The target was a nuclease from the bacterium Brachyspira, though the chain shown may be only one domain of it. The binder was a minibinder of 94 residues, redesigned a mutation or two at a time, with each step compared with the best version so far, here called the working design.

Target sequence: MKIFKFLFLLLLISHLSYSQDKTVYITEKGKKYHRQYCRTTKNSNTTAISLSKAKSMGYSVCKVCNP

Starting binder sequence: PEEFVERALRSEDLSMALIMAGNMILDMIERLMDEDPEAALENVKFLYRVLERFEEEAEERLQDPKEVKDIAEDYEEAAEDLKEKVLKAIAAHS

Structure prediction before any mutation:
């Protein structure tokens, strides 16, 4: 019983630890974070930031490119 | 071009249809920009009308209107960036 809870907690911690510091792209006037080559930012100036920073700044996911 | 949009508006998946129509219109603007920038500008205006049509249709059908509006906002930003380039092209060739 205790070993299964410990393994489950390790899985949860591993998932949280490994998941999520990828590079995403924002525009000066946009409200979304994108993949590097998103169709809707093709003609925009983009800035690379981490996913965690983009979320902390209040950017939401682009539904066109699904980064 | 309006026939394509009318078929897209009858789609069961308005979010996907909007993305397909939006990408097609953006591609058309880019192809026109250097050779006929005034036509490119008219297609920027057409894109804005198409985005409004999709938002209205999603609300009337109660078919993910928040998601459709969210996608439309991405195409509005793309349209504004292209419009700036198109207006510069018009000024440079006038």

No one has measured how tightly any of these proteins bind: the structures and the verdicts on binding below are all computed predictions.

The starting design laid two helices across a set of target loops rich in lysine and arginine. On helix 2, D27 and E30 formed salt bridges with the target's R39, and E30 also reached the target's K42 and N43, while N23 and L26 packed against R39. On helix 4, D70 and D74 paired with the target's K32, I71 lay on K63, and Y75 covered T40 and V64. Further along that helix, E77 hydrogen-bonded to T27 and to the backbone of G30, A78 touched T40, and D81, L82 and K85 met the target around N43 and S44. In short, an acidic binder surface faced a basic target surface, with a few greasy side chains in between.

The first step tried I71P, in the middle of helix 4. According to the prediction, the I71P variant bound the target far worse than the working design, which therefore stayed unchanged. I71 had rested on the target's K63; with proline there, the model could not place the binder with any confidence. A likely reason is that proline fits poorly inside a helix, so more than one side chain's contact was at stake.

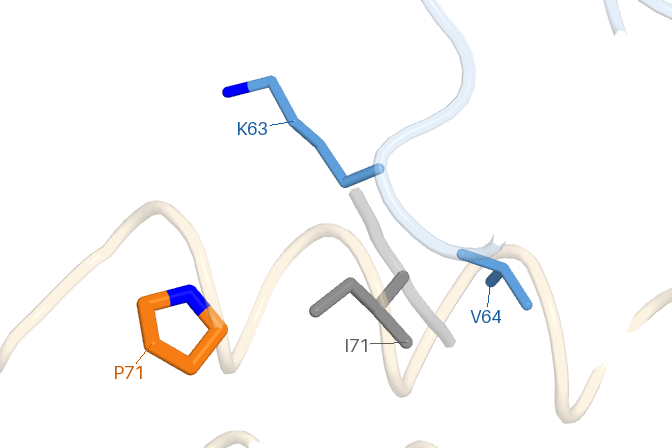
Close-up of I71P laid onto the earlier design's pose, with the old side chain in gray, the new one in orange and the target's K63 and V64 in blue. In every panel, a dashed line is a polar contact in that particular model; the text counts only contacts that most of the models share.

The next step returned to the same position with a gentler mutation, I71V. For binding to the target, I71V was predicted to be neutral, and the working design was kept. Valine still packed against the target's K63. Since both side chains are branched and nonpolar, the small loss of bulk probably mattered little.

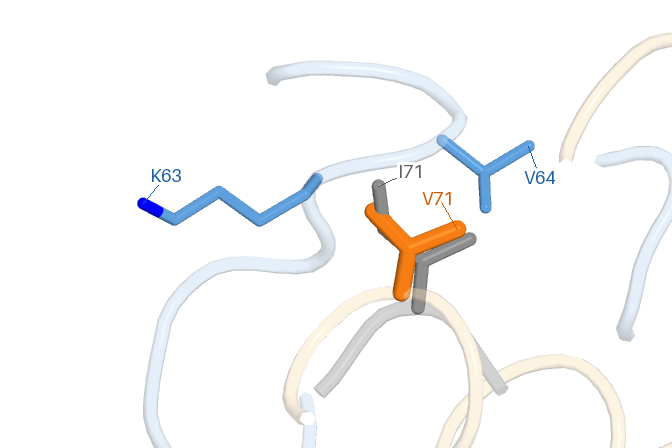
Close-up of I71V beside the target's K63 and V64.

E73Y + K85Y then changed two positions on helix 4. Binding was evaluated computationally for the pair, which hurt it, so neither mutation was carried forward. E73 had only grazed the target's K32, and the new tyrosine packed on K31 instead. K85, however, gave up its hydrogen bond to the target's N43, and Y85 found no lasting partner. E77's bond to T27 and D81's packing on S44 also disappeared. The lost polar contacts may have outweighed the one gained, but the two mutations were not tested apart.

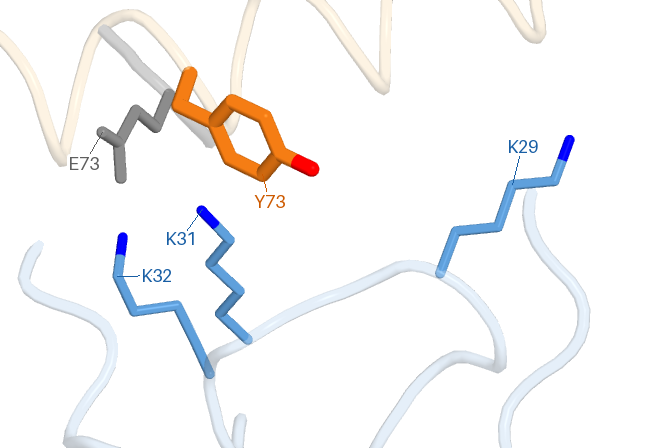
Close-up of E73Y near the target's K29, K31 and K32.

On helix 2, the mutation was E30P. If the binder were given E30P, it would likely bind the target much worse, so E30 remained. This glutamate had been among the busiest residues in the interface, with salt bridges to the target's R39 and K42 and a hydrogen bond to N43. Proline carries no charge to offer those partners, and the predicted complex lost its clear arrangement.

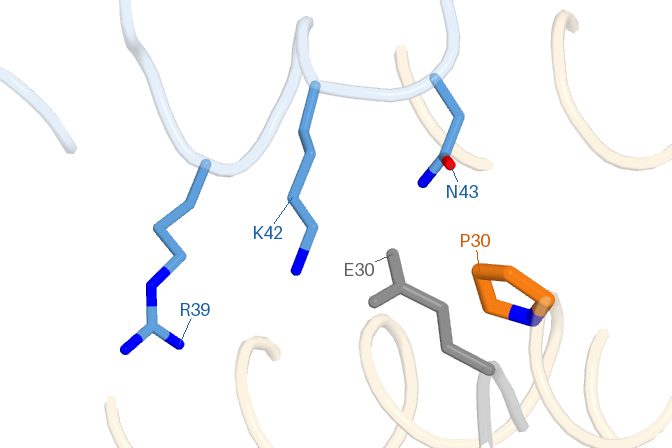
Close-up of E30P near the target's R39, K42 and N43.

Back on helix 4, the next step was E73V + Y75F. E73V + Y75F vs. the working design, in predicted binding: a large advantage to the working design, which went on unaltered. E73 had done little beyond brushing K32, whereas Y75 had packed on the target's T40 and V64. Phenylalanine keeps the aromatic ring and loses only the hydroxyl, while valine removes a negative charge near lysines. Either change could have contributed, but no reliable pose emerged to show which.

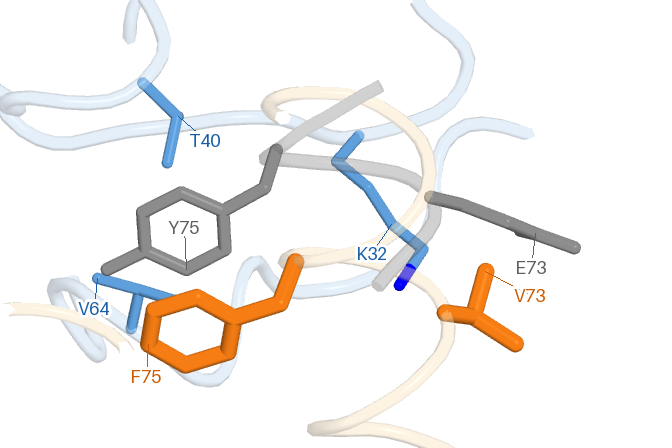
Close-up of Y75F and E73V near the target's K32, T40 and V64.

E73R + D74I altered two neighboring acidic residues. When E73R + D74I was modeled, the complex with the target was destabilized, and the pair was dropped. D74 had formed a salt bridge with the target's K32 and packed on T40 and V64. In the new model the binder sat differently: I74 packed on the target's I26, E28 and M57, and R73 came only loosely near E28. Removing two negative charges from a surface facing lysines plausibly weakened the original placement, though the pair cannot be split.

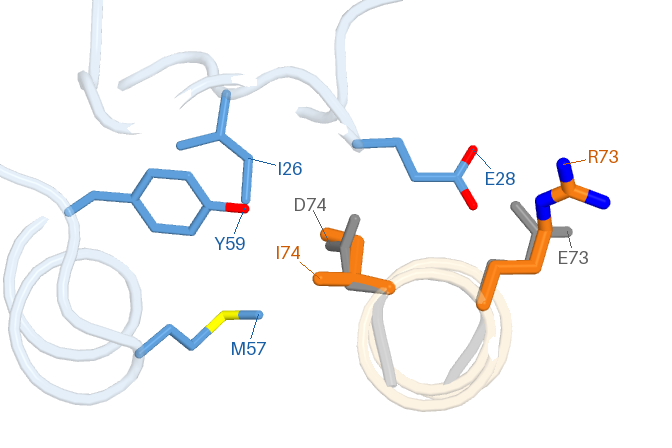
Close-up of D74I and E73R, with the old binder laid onto the new pose, near the target's I26, E28, M57 and Y59.

E67D + D74E kept the charge at both positions and changed only side-chain length. According to the prediction, the E67D + D74E variant bound the target better than the working design, and it became the new working design. E67 had scarcely met the target's K63, while D67 formed a salt bridge with it. The longer E74 packed on K32, T40, C62 and V64 and hydrogen-bonded to T40, although the salt bridge from D74 to K32 was no longer seen. The hydrogen bond from D70's backbone to K32 was also lost. The broader contact may explain the gain, but the two mutations came together and share the credit.

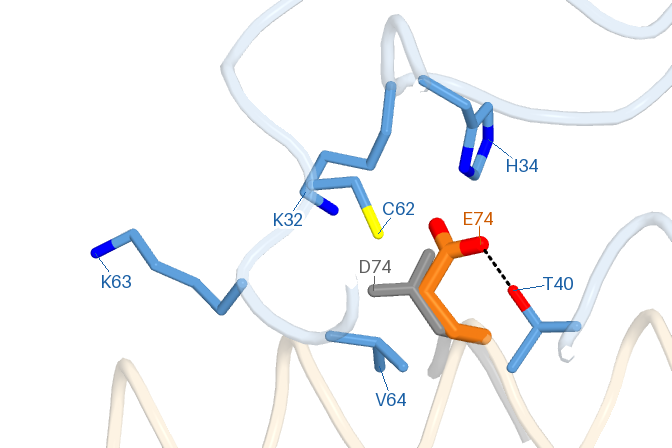
Close-up of D74E near the target's K32, H34, T40, C62, K63 and V64.

With those two changes in place, helix 2 was revisited with E30G. For binding to the target, E30G was predicted to be strongly detrimental, so the glutamate stayed. Glycine has no side chain to reach R39, K42 or N43, and all of E30's contacts vanished. L26 also lost its packing on R39, and D81 its packing on N43. The missing negative charge again offers a simple explanation.

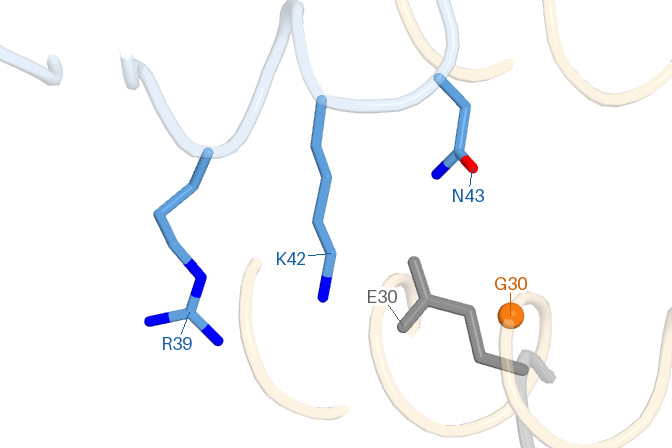
Close-up of E30G near the target's R39, K42 and N43.

E74Q + L82F came next, both on helix 4. Binding was evaluated computationally for this pair, which hurt it badly, and the working design was retained. Q74 still packed on the target's K32, T40, C62 and V64 but lost the hydrogen bond to T40, and F82 still packed on N43. Around them, some contacts with R39 and N43 appeared while others with K42 and N43 went. Glutamine is nearly the size of glutamate but neutral, so lost charge near K32 may have contributed. The contacts alone do not account for so large a drop, nor do they say which mutation caused it.

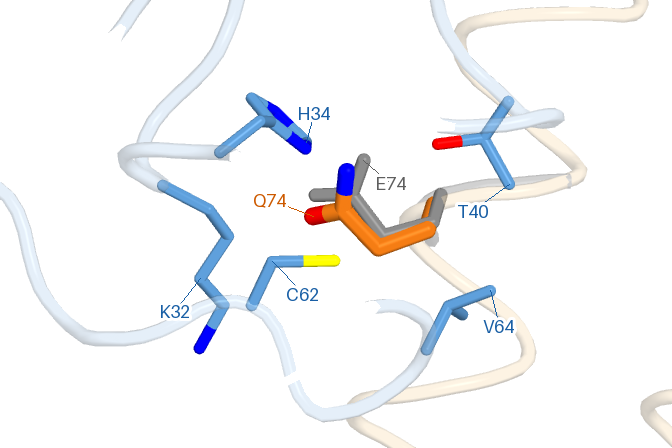
Close-up of E74Q near the target's K32, H34, T40, C62 and V64.

E30Y + D67N replaced an acidic residue on each helix with a neutral one. If the binder were given E30Y + D67N, it would likely bind the target far worse, so both acids were kept. E30 had its salt bridges to R39 and K42, and D67 had one to K63. Neither tyrosine nor asparagine carries a negative charge to replace them, and the modeled complex became uncertain. The separate shares remain unknown.

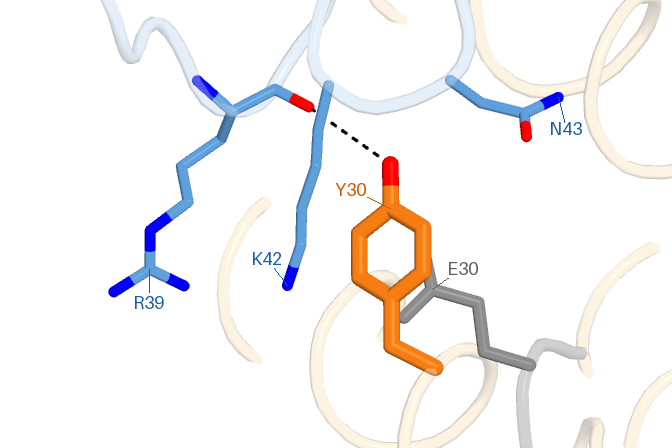
Close-up of E30Y near the target's R39, K42 and N43.

E30L tested a greasy side chain at position 30 on its own. E30L vs. the working design, in predicted binding: a large advantage to the working design, which carried on. Leucine has bulk, but it cannot form a salt bridge with R39 or K42 or a side-chain hydrogen bond with N43. Once more, no trustworthy pose was found.

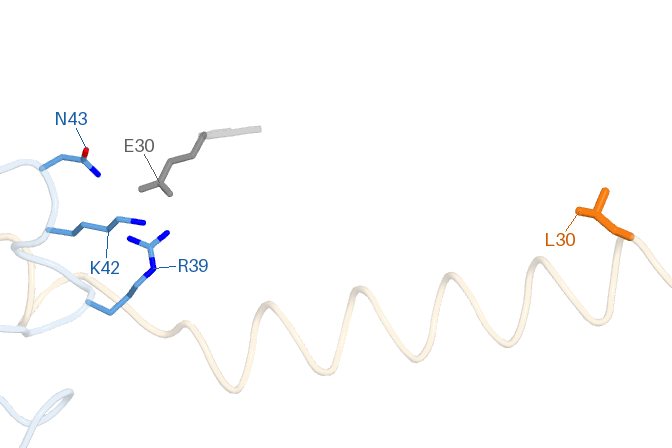
Close-up of E30L laid onto the earlier design's pose, near the target's R39, K42 and N43.

E77D shortened an acid on helix 4. When E77D was modeled, binding to the target was essentially unaffected, and E77 was kept. Its side chain had hydrogen-bonded to the backbone of the target's G30; the shorter D77 held no stable contact. That bond therefore seemed to add little to the prediction.

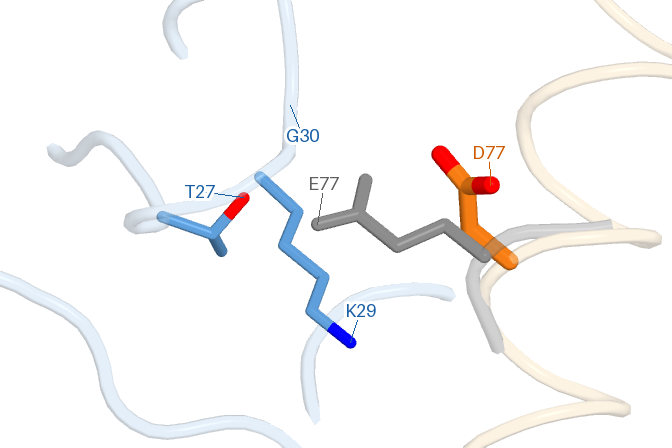
Close-up of E77D near the target's T27, K29 and G30.

E30F + K85E changed both helices. According to the prediction, the E30F + K85E variant bound the target far worse than the working design, and it was set aside. Phenylalanine could not replace E30's charge beside R39 and K42, which probably counted against it. K85 had hydrogen-bonded to N43, but with no dependable pose for the variant, the effect of E85 could not be separated.

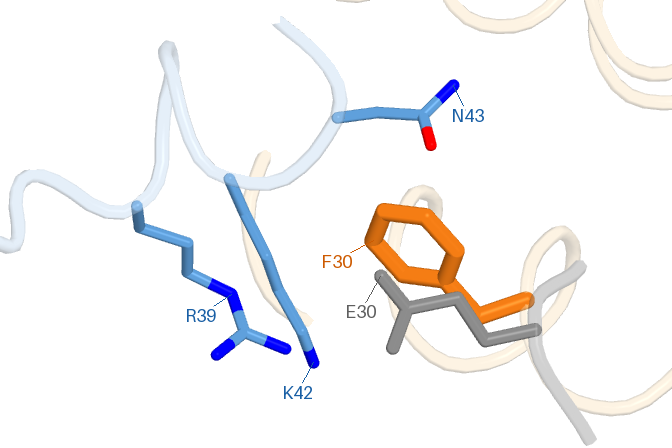
Close-up of E30F near the target's R39, K42 and N43.

I71P + Y75R brought proline back to helix 4 alongside a new charge. For binding to the target, I71P + Y75R was predicted to be severely detrimental, so the working design held. I71 had packed on K63 and V64, and Y75 on T40 and V64. Proline probably disturbed the helix here as well, and arginine would place a positive charge on an already basic surface. With the pose unresolved, their contributions could not be divided.

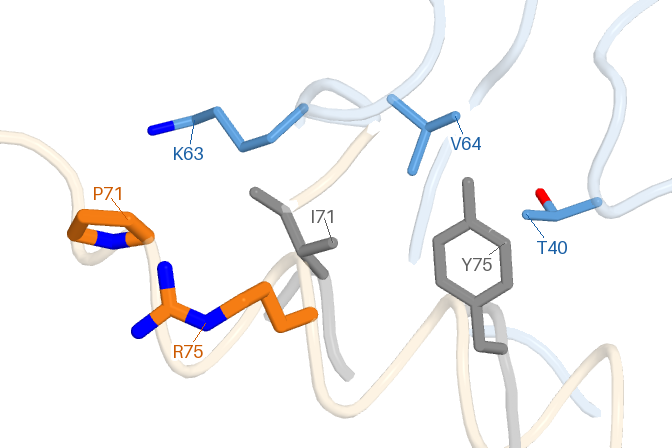
Close-up of Y75R and I71P laid onto the earlier design's pose, near the target's T40, K63 and V64.

L62G + D70E paired a loop residue with an acid on helix 4. Binding was evaluated computationally for L62G + D70E, which neither helped nor hurt it, and the pair was not adopted. Position 62 had no steady target contact before or after. E70 preserved the salt bridge with K32 and added packing on K63, consistent with a swap that conserves charge.

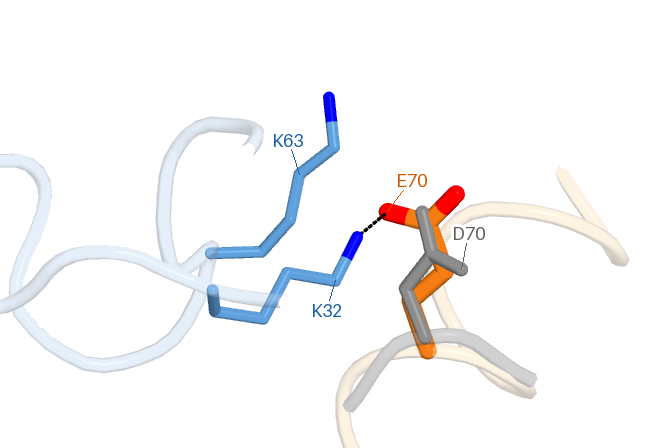
Close-up of D70E near the target's K32 and K63.

The last step was E77H. If the binder were given E77H, it would likely bind the target better, and this mutation was accepted. The contacts do not explain why: the hydrogen bond to G30's backbone was gone, H77 merely skimmed K29 and G30, and the binder's K66 now lay near the target's K32, two like charges close together.

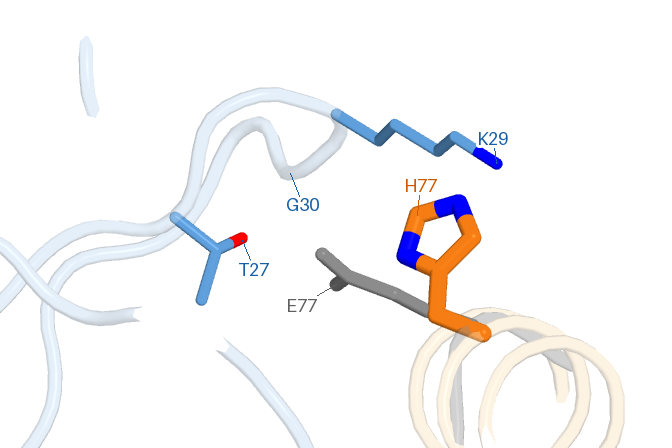
Close-up of E77H near the target's T27, K29 and G30.

The best design overall was therefore the one carrying E67D, D74E and H77, and its predicted binding was far better than the starting design's.

Final binder sequence: PEEFVERALRSEDLSMALIMAGNMILDMIERLMDEDPEAALENVKFLYRVLERFEEEAEERLQDPKDVKDIAEEYEHAAEDLKEKVLKAIAAHS

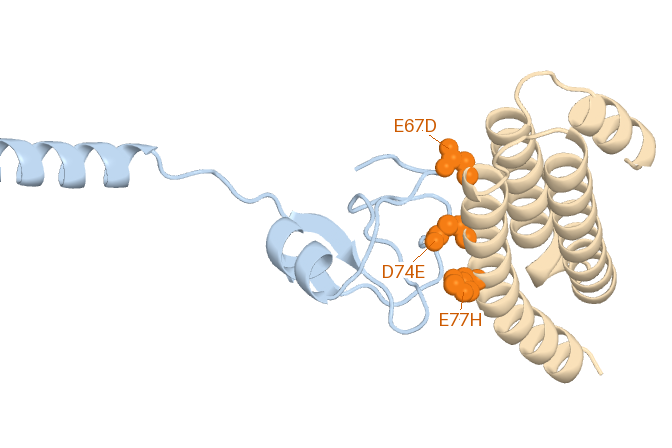
The whole final complex, with the target in pale blue, the binder in pale orange and the side chains that differ from the start as orange spheres.

Taken together, the predictions favor a binder that answers this target's basic loops with well-placed acids. The clearest case is position 30, facing R39, K42 and N43: glutamate was favored over every replacement tried, and proline, glycine and leucine each failed there alone. Position 70 suits an acid that can pair with K32, and aspartate and glutamate looked interchangeable, though that test included L62G. At 67 and 74, aspartate and glutamate respectively were favored as a pair, and the neutral or greasy replacements lost, always in company with another mutation. Between the acids, position 71 wants a branched nonpolar side chain against K63 and V64, and proline should be avoided. Tyrosine at 75 is the safer choice over T40 and V64, and lysine at 85 beside N43, but their replacements were tested only in pairs. Position 77 is more tolerant: aspartate made no difference and histidine helped, for reasons the contacts leave open.